Tuning a nanobody against an FeS cluster biogenesis protein

The target is an FeS cluster biogenesis domain-containing protein from Magnetospirillum.

Target sequence: MLTITDKAVSVLSSLCAEQAASLRISVNAGSCSGIQYDMSLEDEPADNDEVLTFGALKVLVDPPSTMWLTGVKVDYVDEGEGAGFKFENPAQAKKCACTGKCG

Starting nanobody, numbered sequentially along the chain: QVQLVESGGGLVQAGDSLRLACAASGITFSNYNMGWFRQAPGKEREYIARIWYDGSMTYYADSVKGRYTISRDNAKNTAYLQMNSLKPEDTANYYCAAQDKRTLTGYERNYLYWGQGTQVTVSS

Folding the sequences together gives this model.
């Protein structure tokens, strides 16, 4: 199950409210260097979207991405100069075994 | 037509500071998050910094955290990258890029518009 820290929920809820939108989280295989987690604001759910609720925050997840988000934690790091969203997944595959290339 | 034009690159010595600017035209600048990327010869392009459309939030890669500062002036349609304590490893072509304010992550594919780059060379 996807978890989102209270800090991240607060930041994301503010962004969604400002633009009258919902949050989309999706998973992309961008390269062998790892799984990429995209976040964006969207006006309306797509057909078949899964809708998750974290306080006032509504999160849209496309069906293919749902299983990739299990055990994922989304945090907002606001320490010193390095504020940003971080995705942590202790079960993420670490091997570079995708078709023998990492690029 | 959208244009992002970087300036401020050049040759400097290790330990020096340099300020890059990215002037935008053809967009409503306040609707875009701005990012900086760099690419050293023979390496993949590296995402190094981002500033939200309203300046409220920033992000820095670990490689530059504490040494670089991103900023923006929406009245001048310009983003800036202040680079301090430069090292030879910082030698690269530096690109600014723009993404829609609705995009919250900063992967290379999340950026719609790109500048042509400005070269920064740091000699020892």

All structures and binding outcomes here are computed predictions, and none has been measured.

The first trial is K101L, in the binder's CDR3, where Lys101 only grazes the target's Gln19. Relative to the starting design, our reference, predicted affinity is about the same. Leucine also grazes Gln19, while the binder's Arg102 loses its hydrogen bond to that side chain. Neither the lysine's charge nor that bond seems essential, and the reference stays.

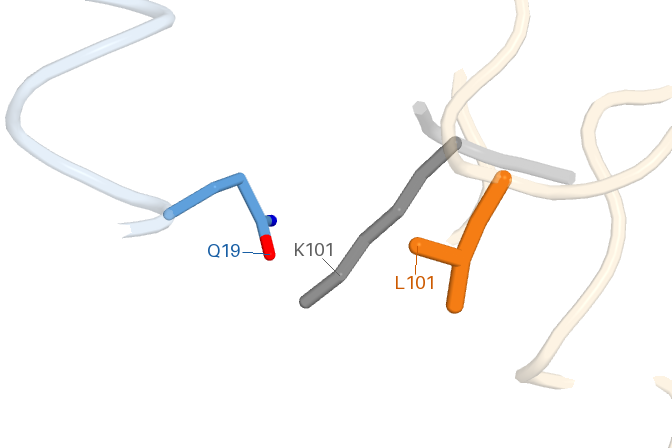
K101L beside target Gln19, with the old side chain gray, the new one orange and target residues blue. Here and below, any dashes link polar atoms that lie close in one sampled model; the text follows the consensus of the predictions, so the two can differ.

Next come Y53G and T58F in CDR2. Tyr53 hydrogen-bonds to target Glu18, and Thr58 pairs backbones with target Ala83. Swapping in both leaves an equally good predicted binder, and neither is kept. Gly53 has no steady contact and Phe58 only brushes Ala83, but the binder's Trp52 now packs on target Leu15, perhaps offsetting the losses.

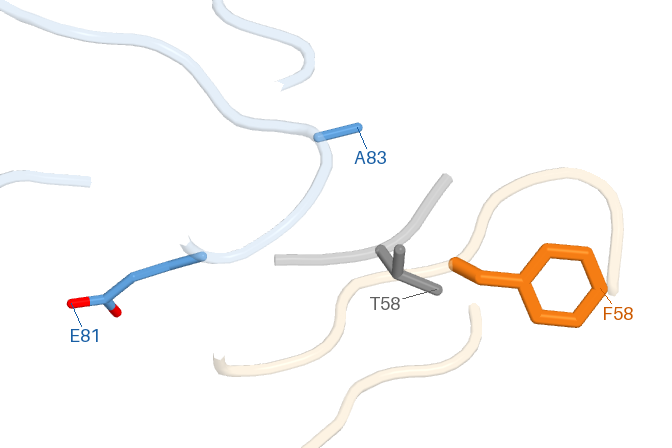
T58F with target Glu81 and Ala83.

T103N changes a CDR3 threonine that lightly touches target Met39 and Ser40. The variant is computed to be on par with the reference and is set aside. Asparagine sits just as loosely, so either small polar residue seems to serve. An added hydrogen bond from the binder's Thr105 to target Asp38 brings no evident benefit.

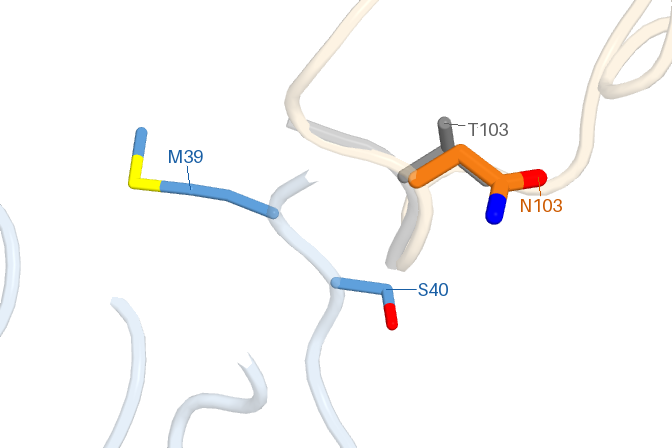
T103N with target Met39 and Ser40.

T58E and R109L arrive together. Thr58 has its backbone bond to target Ala83, while Arg109 in CDR3 packs on target Asn28 and Gln36, hydrogen-bonds to Gln36 and forms a salt bridge with Asp38. The predicted outcome is a decline. Both replacements barely reach the target, although the binder's Thr105 gains packing on target Phe87. Losing the salt bridge and adding negative charge near an acidic surface could each hurt.

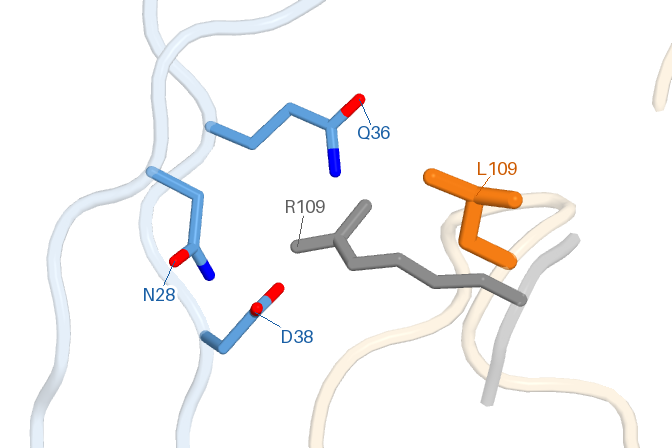
R109L with target Asn28, Gln36 and Asp38.

L104G and N110Y both fall in CDR3. Leu104 packs on target Leu15, Met39 and Leu41 and pairs backbones with Met39, whereas Asn110 just skims target Asp38. Per the model, the pair severely impairs recognition. No reliable pose emerges, so there are no new contacts to read. Glycine would leave a hydrophobic patch unfilled and loosen the loop, though the bulky tyrosine may contribute.

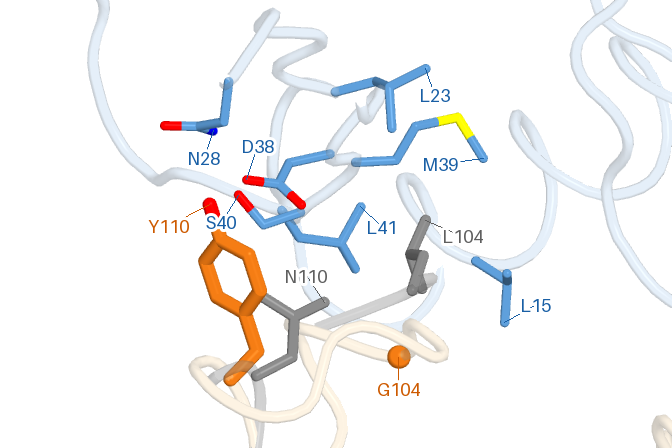
L104G and N110Y laid onto the earlier design's pose, with target Leu15, Leu23, Asn28, Asp38, Met39, Ser40 and Leu41.

W52N replaces a CDR2 tryptophan with no steady target contact, and N110S replaces the asparagine skimming target Asp38. With both applied, predicted binding stays roughly flat, and the reference stands. Neither new residue holds a contact, which suggests these positions contribute little in this pose.

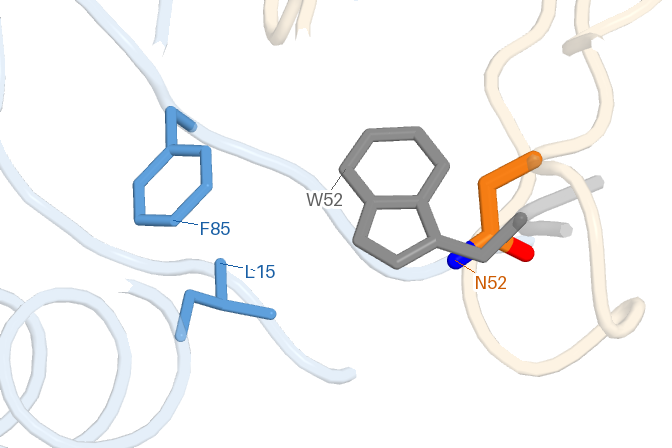
W52N with target Leu15 and Phe85.

Consider R102F with R109Q. In CDR3, Arg102 hydrogen-bonds to target Gln19, packs and pairs backbones with Leu41, and forms a salt bridge with Asp43. Arg109 engages target Asn28, Gln36 and Asp38. Predicted affinity is sharply lowered, and the model cannot place the binder with confidence. Neutral side chains cannot form salt bridges to those aspartates, a plausible cause that cannot be pinned on either mutation.

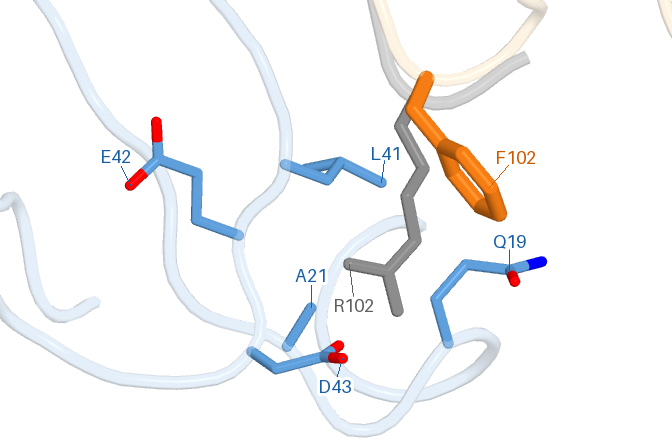
R102F with target Gln19, Ala21, Leu41, Glu42 and Asp43.

Y59K and L104I follow. Tyr59 in CDR2 brushes target Ala83 and Gly84, and Leu104 rests on target Leu15, Met39 and Leu41. The swap gives a stronger predicted binder, which becomes the reference. Ile104 keeps the leucine's contacts and adds target Ser40 and Phe85. Lys59 packs on target Tyr76, Ala83 and Gly84, hydrogen-bonds to the Val77 backbone and forms a salt bridge with Asp78.

The pose also shifts. The binder's Arg50, Trp52 and Lys101 engage target Ala83, Leu15 and Gln19 respectively, while its Tyr107 lets go of target Gln36 and Tyr37. Fuller hydrophobic packing and a complementary charge may both help.

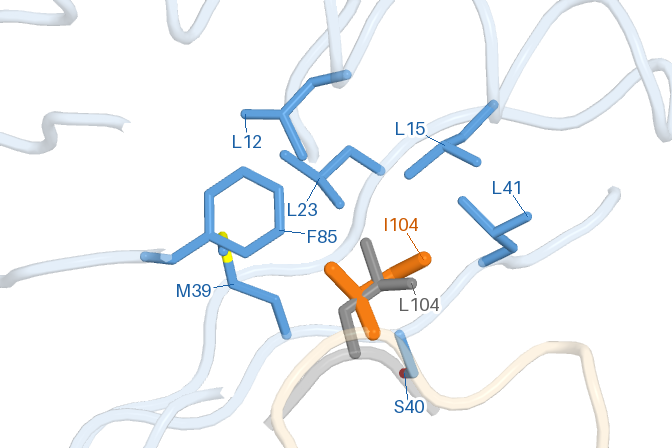
L104I with target Leu12, Leu15, Leu23, Met39, Ser40, Leu41 and Phe85.

The next trial combines D54N and G106A. Asp54 in CDR2 sits near the like charge of target Glu18, and Gly106 in CDR3 grazes target Gly82 and Ala83. The modelled binder is likely tighter than the reference, and both mutations carry forward. Asn54 hydrogen-bonds to Glu18, and the binder's Tyr53 now packs there too, though its Arg50 leaves Ala83. Ala106 touches the target only lightly. Turning repulsion into a hydrogen bond is the clearest explanation, but alanine may also steady the loop.

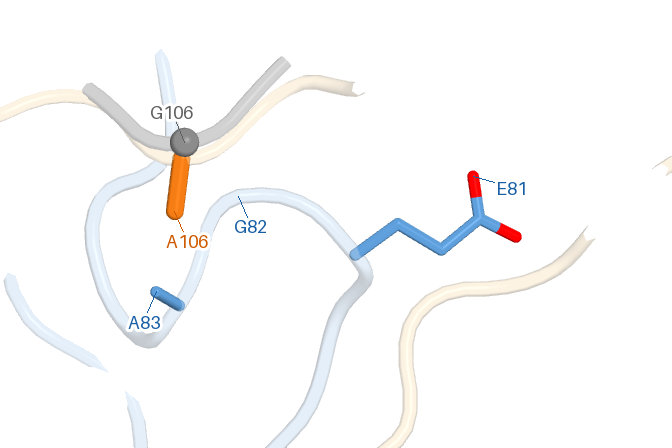
G106A with target Glu81, Gly82 and Ala83.

Y107F and R109K are both in CDR3. Tyr107 packs on target Gly82, while Arg109 packs on target Gln36, hydrogen-bonds to the Tyr37 backbone and bridges to Asp38. The computed outcome is a steep decline. Phe107 keeps its packing, and Lys109 keeps the salt bridge but bonds to Gln36 instead of Tyr37. Arginine's broader bonding geometry or the tyrosine hydroxyl may matter, but these modest contact changes do not explain the size of the drop.

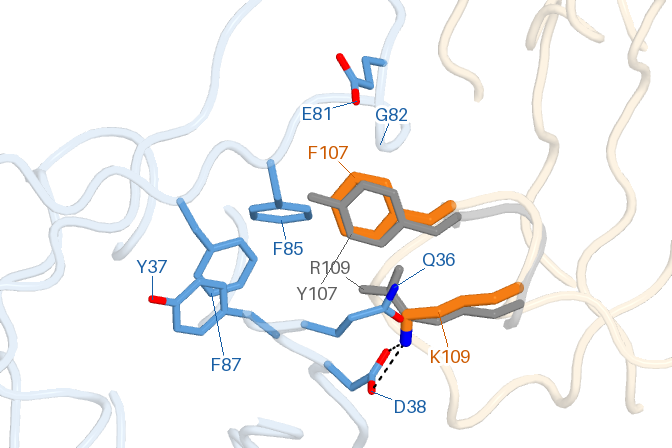
R109K and Y107F with target Gln36, Tyr37, Asp38, Glu81, Gly82, Phe85 and Phe87.

Now take Y53I and R102K. Tyr53 hydrogen-bonds to target Glu18 and packs on Glu18 and Gln19, while Arg102 holds target Leu41 and Asp43. According to the model, recognition is heavily impaired. Lys102 reproduces the arginine's contacts, and the binder's Lys65 gains a salt bridge to target Asp78, but Ile53 merely brushes Gln19. That points toward position 53. Glycine was tolerated there earlier, so the ring may matter only now that it packs on the target's helix.

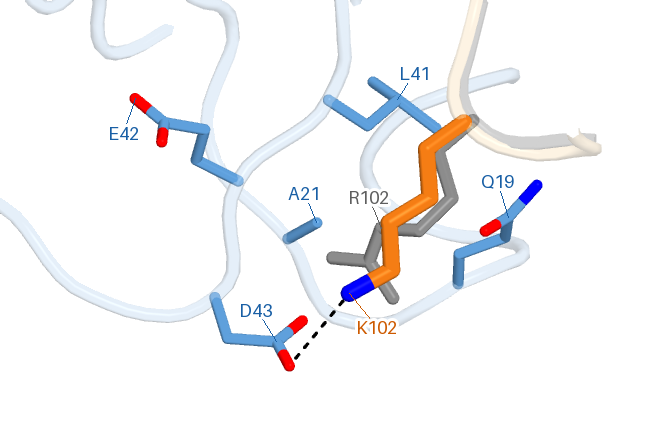
R102K with target Gln19, Ala21, Leu41, Glu42 and Asp43.

R102T and R109Y replace the arginines that bridge to target Asp43 and Asp38. With these applied, predicted binding falls a long way. Thr102 still holds target Leu41, and Tyr109 packs on target Gln36 and Tyr37 and keeps the bond to the Tyr37 backbone. Both salt bridges vanish, however, and the binder's Tyr53 loses target Glu18. Packing appears to be a poor substitute for charge at this pair of positions.

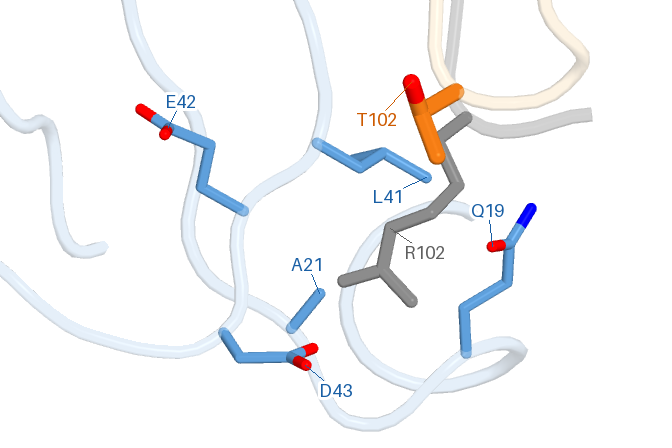
R102T with target Gln19, Ala21, Leu41, Glu42 and Asp43.

Consider W52V with I104N. Trp52 now packs on target Leu15, and Ile104 fills the patch around target Leu15, Met39, Leu41 and Phe85. Expected affinity is far below the reference's, and no dependable pose is found. A polar amide probably suits this greasy patch badly, and the smaller valine may uncover Leu15 further.

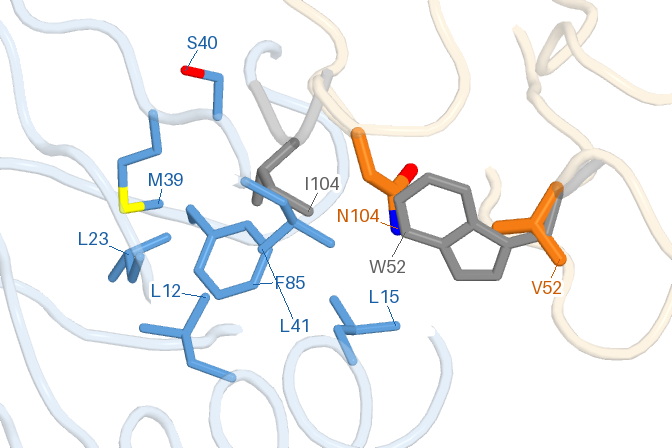
I104N and W52V laid onto the earlier design's pose, with target Leu12, Leu15, Leu23, Met39, Ser40, Leu41 and Phe85.

K59M is paired with R102K. Lys59 lies along target Tyr76, Asp78, Ala83 and Gly84, with a bond to the Val77 backbone and a salt bridge to Asp78. Arg102 holds target Leu41 and Asp43. The swap leaves about as good a predicted binder, so the reference is unchanged. Met59 retains only Ala83, Lys102 again matches the arginine's contacts, and the binder's Tyr53 loses its bond to target Glu18. The charge at 59 thus looks dispensable, and lysine's acceptability at 102 strengthens the case against Y53I.

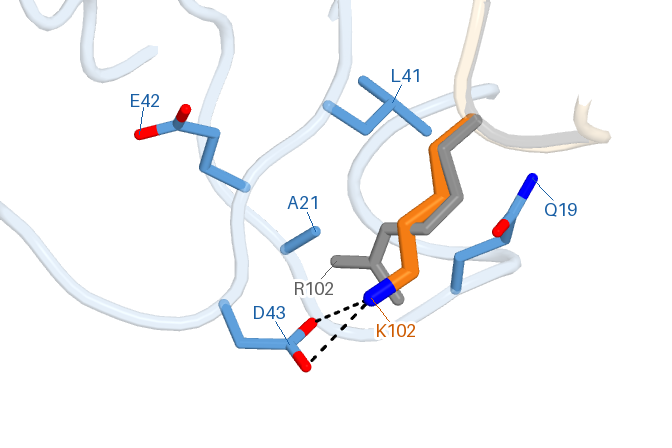
R102K with target Gln19, Ala21, Leu41, Glu42 and Asp43.

K101R and T105V come next. Lys101 packs on target Gln19 and bonds to it through its backbone. Thr105 packs on target Asp38, Met39 and Phe87, and hydrogen-bonds to the Met39 backbone through both its own backbone and its hydroxyl. The modelled binder is likely much looser. Arg101 adds a bond to Gln19, but Val105 loses its bonds to Met39 and its packing on Phe87, and neighboring contacts rearrange. Valine has threonine's shape without the hydroxyl, so that group probably helps anchor CDR3 to the target's strand.

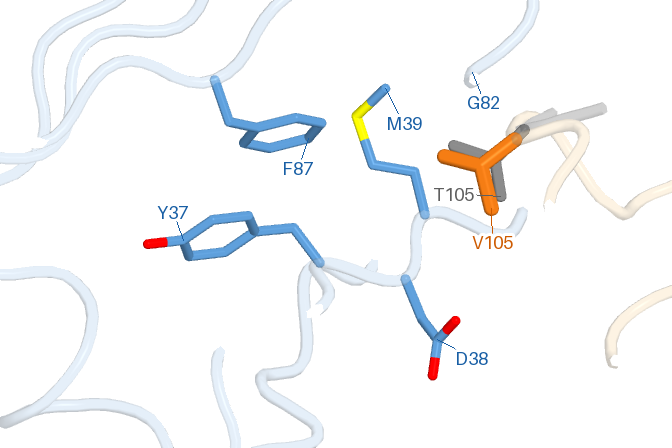
T105V with target Tyr37, Asp38, Met39, Gly82 and Phe87.

W52R is made alone, at the tryptophan resting on target Leu15. The predicted outcome is an improvement, and this becomes the reference. Arg52 still packs on Leu15 and adds a salt bridge to target Glu18, while the binder's Lys59 trades packing on target Asp78 for a hydrogen bond to Tyr76. Arginine seems to suit this boundary, its long stem covering the leucine and its charged tip meeting the glutamate.

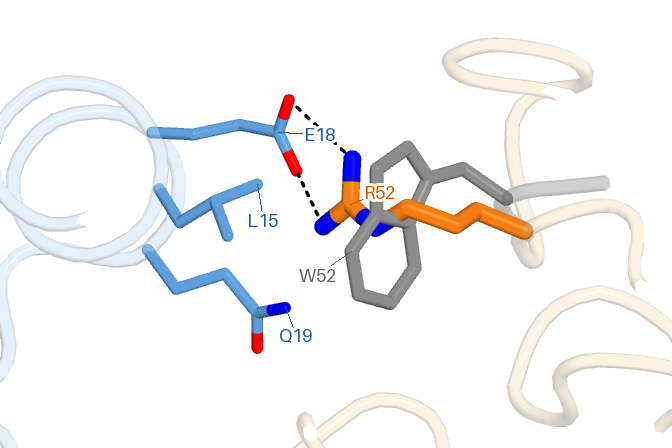
W52R with target Leu15, Glu18 and Gln19.

K59N and I104Y change the lysine lying on target Tyr76, Ala83 and Gly84 and the isoleucine in the hydrophobic patch. Per the model, they greatly impair recognition, and neither is kept. Asn59 barely reaches Ala83 and Gly84. Tyr104 holds target Leu15, Met39 and Leu41 and bonds to Gln19, but misses Ser40 and Phe85. The pose shifts, and the binder's Arg52 and Tyr53 lose their packing on the helix. Tyrosine may be too bulky here, though the shorter residue at 59 could share the blame.

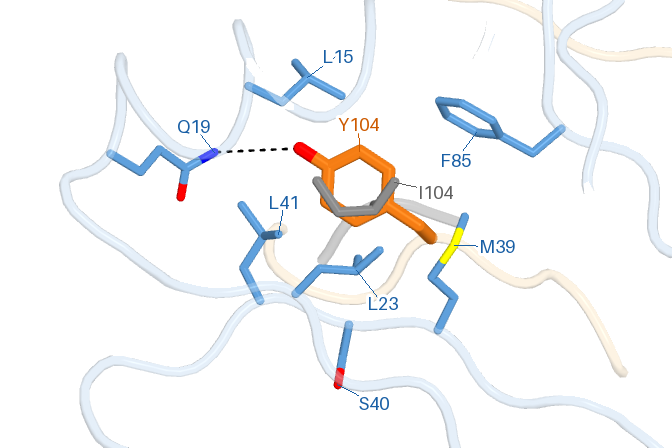
I104Y with target Leu15, Gln19, Leu23, Met39, Ser40, Leu41 and Phe85.

The best design overall carries W52R, D54N, Y59K, L104I and G106A. It is predicted to bind far better than the start, with a confidently modelled interface.

Final sequence: QVQLVESGGGLVQAGDSLRLACAASGITFSNYNMGWFRQAPGKEREYIARIRYNGSMTKYADSVKGRYTISRDNAKNTAYLQMNSLKPEDTANYYCAAQDKRTITAYERNYLYWGQGTQVTVSS

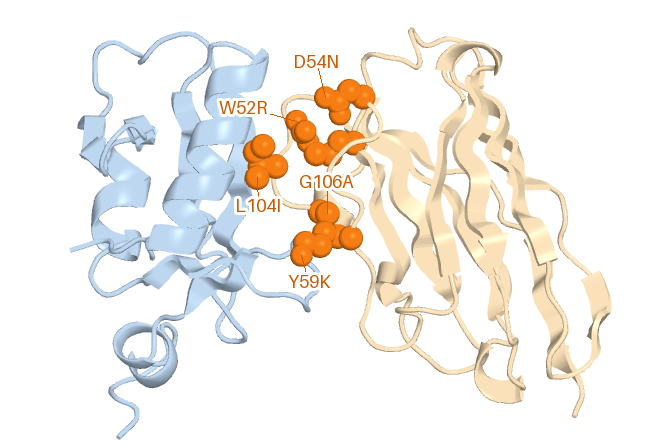
The final complex, with the target pale blue, the binder pale orange and side chains that differ from the start as orange spheres.

The predictions favor a CDR3 that pairs backbones with target Met39 and Leu41, with a branched hydrophobic residue at binder position 104, isoleucine in the best design, and threonine at 105. On either side they favor positive charge: arginine or lysine at 102 for target Asp43, and arginine at 109 for target Asp38. In CDR2, they favor surrounding target Glu18 with Arg52, Tyr53 and a neutral Asn54. Lysine at 59 fits beside target Tyr76, although methionine appears acceptable.

The predictions argue against glycine, asparagine or tyrosine at 104, losing the hydroxyl at 105, removing the flanking positive charges, and placing an acid beside Glu18. Those warnings all come from paired mutations, so each is an inference, and W52R is the only predicted gain traced to a single change.